The surface this binder covers is a mostly helical patch on a RidA family protein from Streptomyces sp. NBC_00322, where charged side chains surround a few aromatic and small ones. The binder, a 63-residue minibinder, lies across it as two helices joined by a loop.

Target sequence: MAISRTTSGPGLPTGFPFSLAAQANGICYISGMPALDADGKFIEGTFREEADRAWGAIFSIAEAAGYALDDMVFVQIVLADIGHYAEVNQWWRAQFPDVDRAPARFTFQAGALPFGAKIEIQAVVAHAQ

Starting binder: SKEELKEILEILHKEARAARRYYHKRIARAKSKEEYEEIADKLYAILDALDDARIATLKKLAQ

All structures here are models, and every verdict on binding is computed rather than measured. Each variant is made from the best design so far, called the reference, and compared with it. Swaps are always in the binder.

True or false: K33→D with L47→E, both in the second helix, would boost the binder's predicted affinity for the target.

Result: False; predicted affinity drops sharply. In the reference, K33 forms a salt bridge with the target's E49, and L47 grazes the target's A94. The variant cannot be placed reliably on the target. An aspartate facing E49 may be repelled, and a charge may be unwelcome at 47, but the two effects cannot be separated.

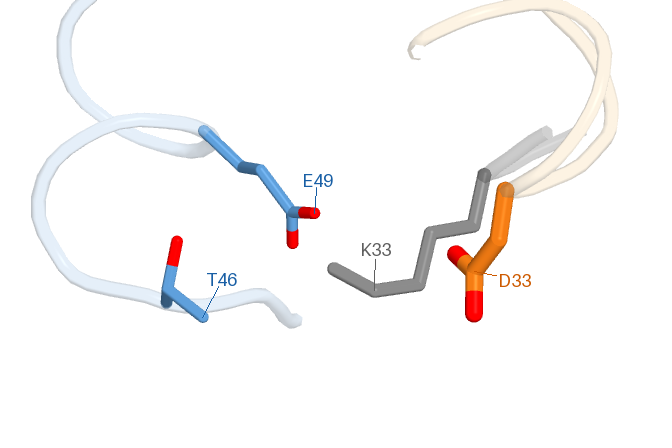
K33→D near the target's T46 and E49, with the old side chain gray, the new one orange and target residues blue. The close-ups each come from a single predicted structure, whose polar contacts are dashed; the text follows the consensus of the predictions, so the two can differ.

Is predicted binding preserved, improved, or reduced following R54→Y in the second helix?

Result: Reduced. The binder's R54 rests against the target's P97 and hydrogen-bonds to its backbone, whereas tyrosine makes no lasting contact. Arginine's flexible reach and donor groups probably suit this target loop better than a rigid ring. New links from the binder's K31 and S32 to the target's D39 and R53, respectively, do not make up the loss.

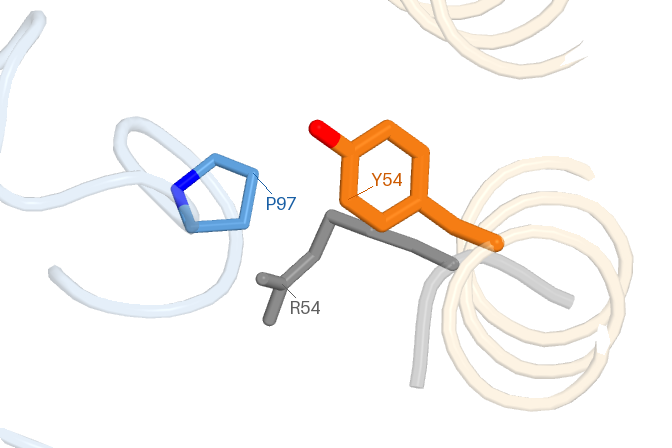
R54→Y beside the target's P97.

Were the binder to carry A28→L in the first helix and Y36→S in the second, how would it fare against the target?

Result: Likely far worse than the reference. A28 fits against the target's G56, while Y36 lies on the target's E49 and D52 and hydrogen-bonds to R48 and D52. The model finds no dependable placement for the variant. Serine is presumably too short to replace tyrosine, and leucine may crowd a close fit; either could be responsible.

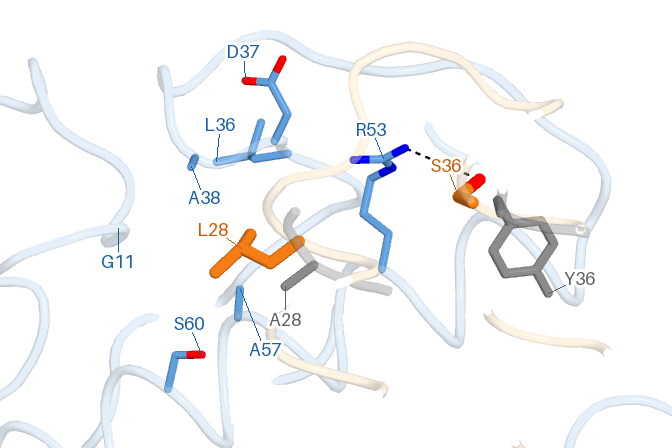
A28→L and Y36→S, with target residues including L36, R53, A57 and S60.

Rank D41→Q, in the second helix, against the reference: which is predicted to bind more strongly?

Result: Neither; they look equivalent. D41 forms a salt bridge with the target's R48, and neutral glutamine finds no stable partner. The binder's Y36 and Y44 also lose contact with R48, while its R20 settles against the target's L69. These links to R48 seem dispensable, perhaps because water competes well for exposed charges.

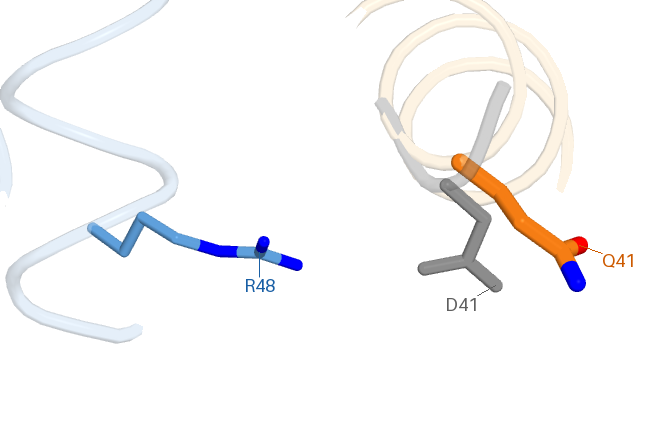
D41→Q near the target's R48.

True or false: S32→Q, in the binder's loop, would raise predicted affinity.

Result: False; predicted affinity stays level. Serine and glutamine both only brush the target's R53, so there seems to be room for a longer polar side chain. The binder's K31 gains a salt bridge with the target's D39, to no evident benefit.

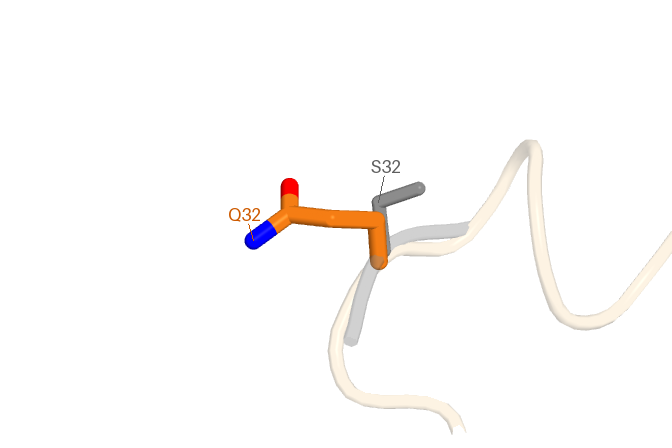
S32→Q, with no target residue close enough to be drawn.

Is modeled binding preserved, improved, or reduced after Y44→F in the second helix?

Result: Greatly reduced. Y44 packs against the target's R48, D52 and A94 and hydrogen-bonds to D52, W91 and Q95. Phenylalanine still meets R48 and A94 but makes none of those hydrogen bonds. The binder's Y36 and E37 also lose their links to R48, and a new backbone bond from its A28 to the target's A38 does not compensate. Since the swap removes only a hydroxyl, that group appears to be a key anchor.

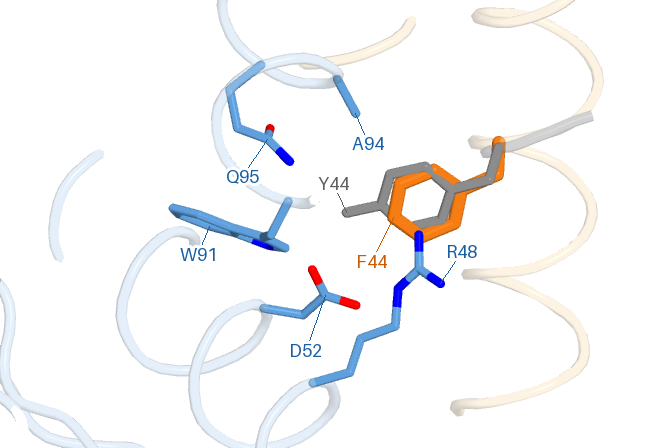
Y44→F among the target's R48, D52, W91, A94 and Q95.

How would a binder carrying K33→E and Y36→K, both in the second helix, fare against the target?

Result: Likely much worse than the reference. The swaps remove K33's salt bridge with the target's E49 and the Y36 ring that covers E49 and D52, and no trustworthy bound arrangement emerges. Lysine at 36 might seem a match for those acids, but it does not rescue the pair. As with K33→D, an acid at 33 may be repelled by E49, though neither swap is tested alone.

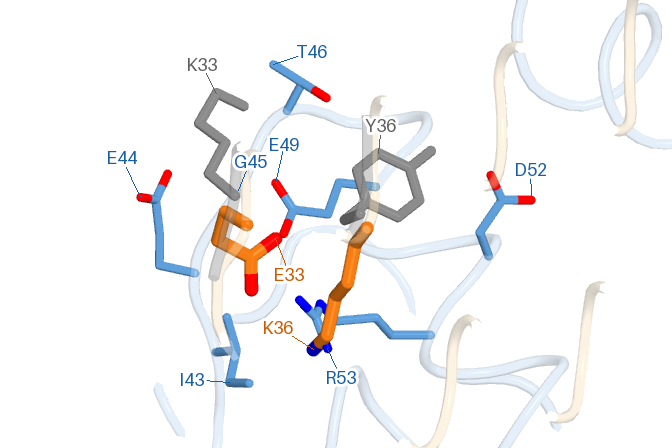
K33→E and Y36→K laid onto the earlier design's pose, near the target's E49, D52 and R53.

Rank H24→F, in the first helix, against the reference: which should bind more strongly in the model?

Result: The variant appears stronger. H24 packs against the target's W55 and hydrogen-bonds to Q95. Phenylalanine gives up that bond but nestles among the target's D52, W55, G56, F59 and Q95. A larger, nonpolar ring probably fills this partly aromatic hollow better, and the gain comes even though the binder's E37 loses its salt bridge with R48. H24→F is carried forward in the new reference.

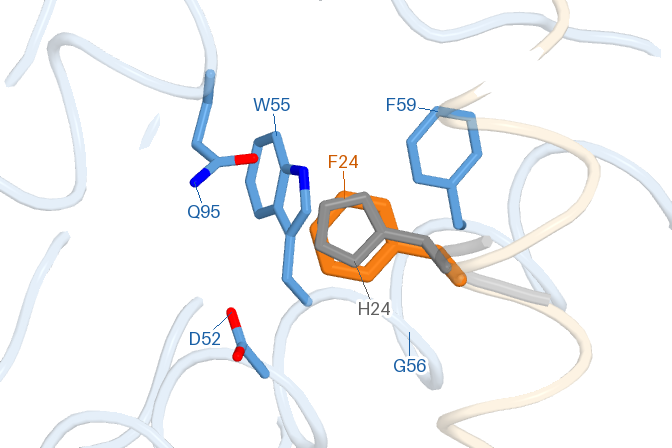
H24→F among the target's D52, W55, G56, F59 and Q95.

True or false: Y36→H with D41→N, both in the second helix, would boost predicted affinity.

Result: False; predicted affinity falls steeply. Histidine keeps tyrosine's packing on the target's E49 and its hydrogen bond to D52, but loses the packing on D52 and the bond to R48. Position 41 only skims R48 before and after. The binder's A28 also leaves the target's G56, while its I27 gains a backbone bond to R53. Because D41→Q was tolerated, the smaller ring at 36 is the likelier cause, though this is unproven.

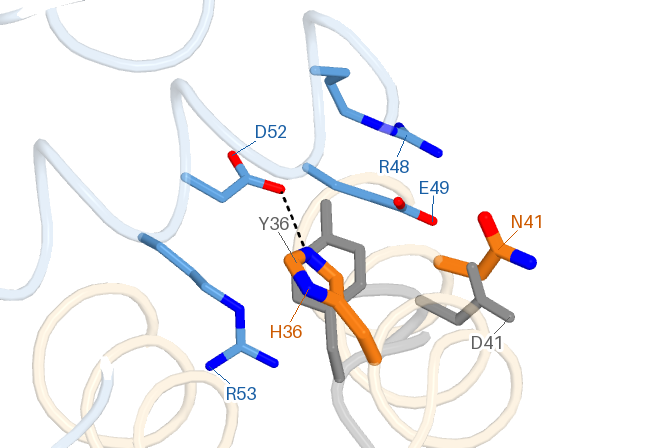
Y36→H and D41→N near the target's R48, E49, D52 and R53.

Is predicted binding preserved, improved, or reduced following S32→E in the loop and Y44→Q in the second helix?

Result: Reduced by a wide margin. Position 32 still just grazes the target's R53. Glutamine at 44 hydrogen-bonds to the target's R48, but abandons tyrosine's bonds to D52, W91 and Q95 and its packing on D52 and A94. Together with Y44→F, this suggests that the site needs a polar tip held out by a ring, although the new charge at 32 may also contribute.

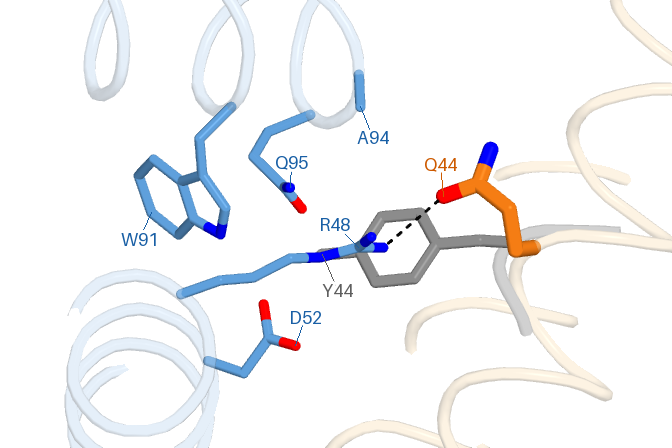
Y44→Q among the target's R48, D52, W91, A94 and Q95.

Were the binder to carry K25→R in the first helix, how would it fare?

Result: Likely on par with the reference. K25 leans on the target's E63 and forms a salt bridge with it. Arginine loses the packing but keeps the bridge, so either positive side chain seems to serve.

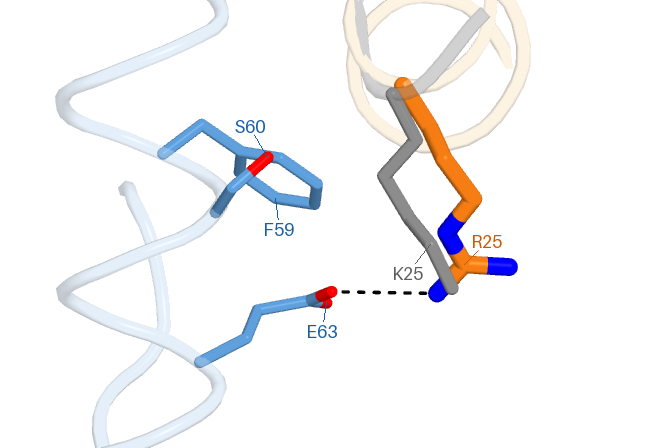
K25→R near the target's F59, S60 and E63.

Rank E10→D, in the first helix, against the reference: which has the stronger predicted binding?

Result: Neither; they come out about even. E10 forms a salt bridge with the target's R101, and the shorter aspartate holds no steady contact. This charge pair at the end of the interface apparently adds little.

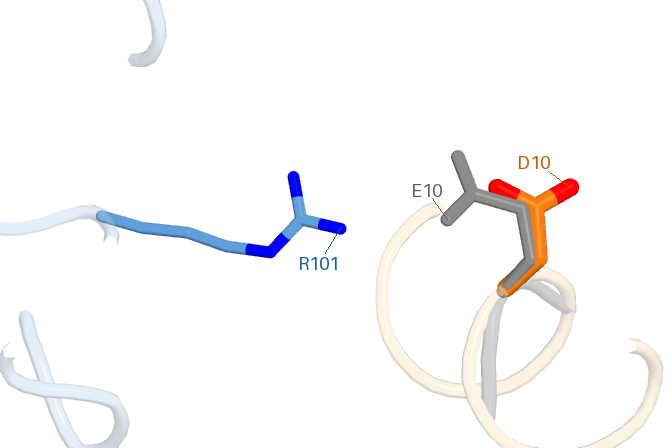
E10→D near the target's R101.

True or false: Y44→F would boost predicted affinity now that the binder carries F24.

Result: False; predicted affinity again drops sharply. Phenylalanine packs against the target's R48, D52 and A94, yet tyrosine's hydrogen bonds to D52, W91 and Q95 are gone, as is the binder's Y36 bond to R48. With the ring still well seated, the missing hydroxyl is the most plausible explanation.

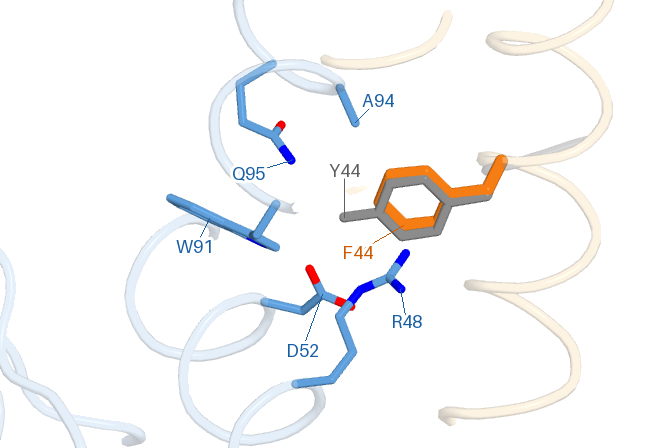
Y44→F with the target's R48, D52, W91, A94 and Q95 around it.

Is modeled binding preserved, improved, or reduced with I27→T and A28→R at the end of the first helix?

Result: Reduced. I27 packs against the target's D52 and R53, whereas threonine offers only a backbone hydrogen bond to R53. Arginine at 28 keeps alanine's contact with the target's G56, adds A57, and hydrogen-bonds to S60 and the backbone of G11 and L36. The binder's E37 also regains its bridge to R48. The added polar contacts may not repay the lost isoleucine packing or the cost of confining a large charged side chain; the paired swaps leave this open.

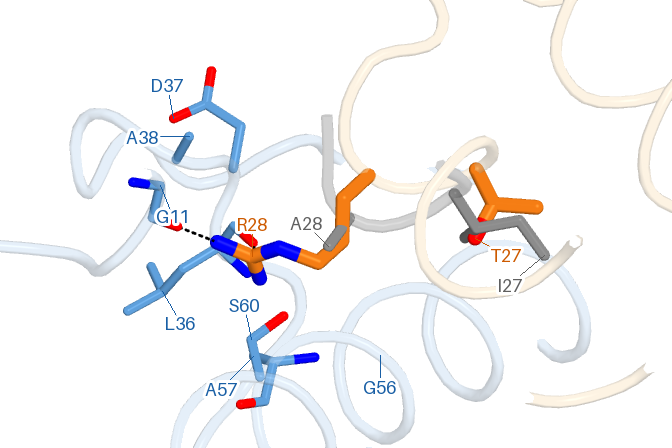
I27→T and A28→R, with target residues including G11, L36, G56, A57 and S60.

If the binder carried K25→N in the first helix, how would it compare with the reference?

Result: Likely about the same. Asparagine replaces lysine's salt bridge to the target's E63 with hydrogen bonds to S60 and E63. As lysine, arginine and asparagine all fare alike, a hydrogen-bond donor seems sufficient here, charged or not.

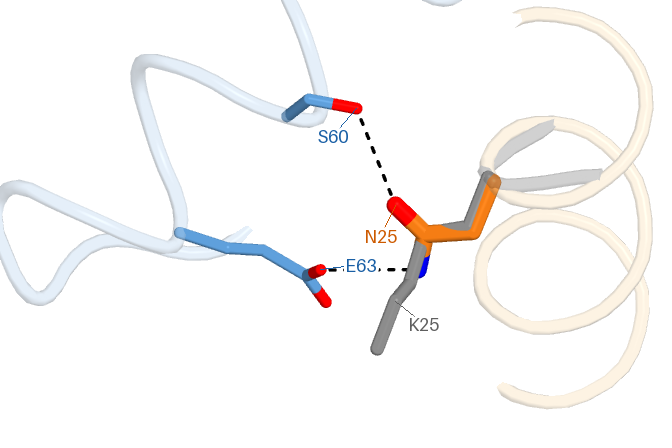
K25→N near the target's S60 and E63.

Rank R17→N with R21→G, both in the first helix, against the reference: which is expected to bind more strongly?

Result: The variant appears stronger. R17 forms a salt bridge with the target's D70; asparagine hydrogen-bonds to D70 and also packs against L69. R21 only brushes the target's F59 and E63, and glycine stays in slight contact with F59. The binder's H13 gains packing on D70, while its Y36 loses the bond to R48. Shedding two long side chains may let the helix sit more snugly, but neither swap can be credited alone. Both are carried forward in the new reference.

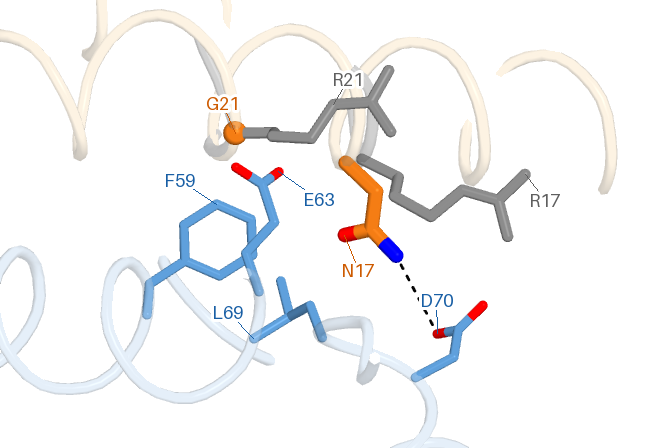
R17→N and R21→G near the target's F59, E63, L69 and D70.

True or false: K25→G in the first helix with A40→E in the second would raise predicted affinity.

Result: False; predicted affinity goes down. K25 packs against the target's F59 and E63 and forms a salt bridge with E63, all of which glycine forfeits, though the binder's F24 picks up F59. A40 lightly touches the target's R48 and D52, and glutamate there puts a negative charge close to D52. Repulsion, lost contacts and a helix loosened by glycine could each play a part.

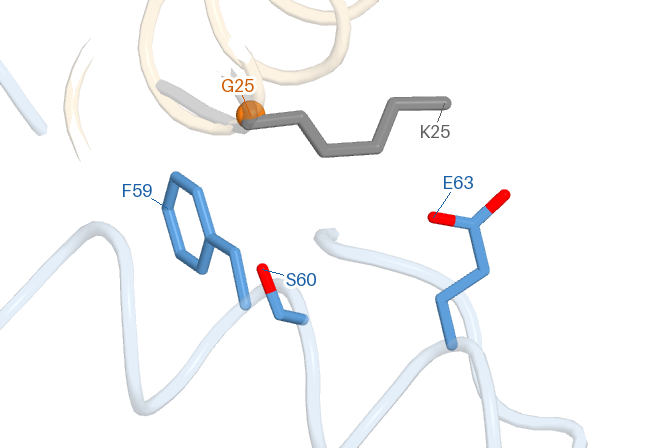
K25→G near the target's F59, S60 and E63.

The best design overall carries R17→N, R21→G and H24→F. Its interface is modeled with confidence, and it is predicted to bind far better than the starting binder.

Final binder: SKEELKEILEILHKEANAARGYYFKRIARAKSKEEYEEIADKLYAILDALDDARIATLKKLAQ

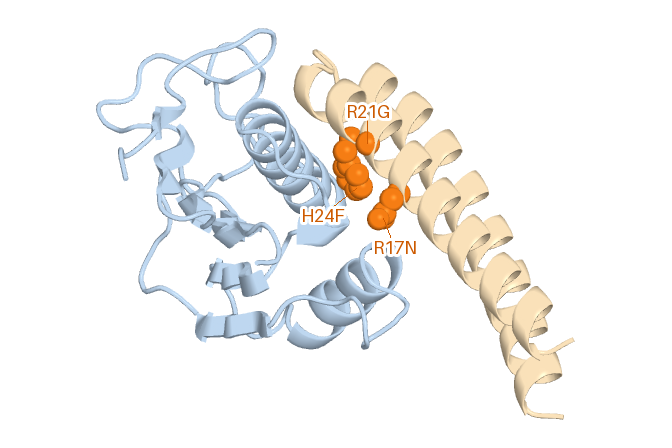
The final complex, with the target pale blue, the binder pale orange and the side chains that differ from the start as orange spheres.

The predictions favor an interface built on aromatic side chains. The clearest need is tyrosine at binder position 44, its hydroxyl reaching the target's D52, W91 and Q95. Position 24 prefers phenylalanine to histidine against the target's W55 and G56. Tyrosine at 36, over the target's E49 and D52, also looks worth keeping, although it is only ever changed alongside another residue.

Around this core, the models favor arginine at 54 against the target's P97 and a hydrogen-bond donor at 25 facing E63. Evidence from paired swaps supports asparagine at 17 with glycine at 21, isoleucine at 27 with a small residue at 28, and lysine at 33 opposite the target's E49. The binder's salt bridges from 10 and 41 appear optional, and 32 accepts serine or glutamine. Above all, avoid removing the hydroxyl at 44, and be wary of shrinking the ring at 36, adding bulk at 28, or placing acids at 33 or 40, where they face the target's own negative charges.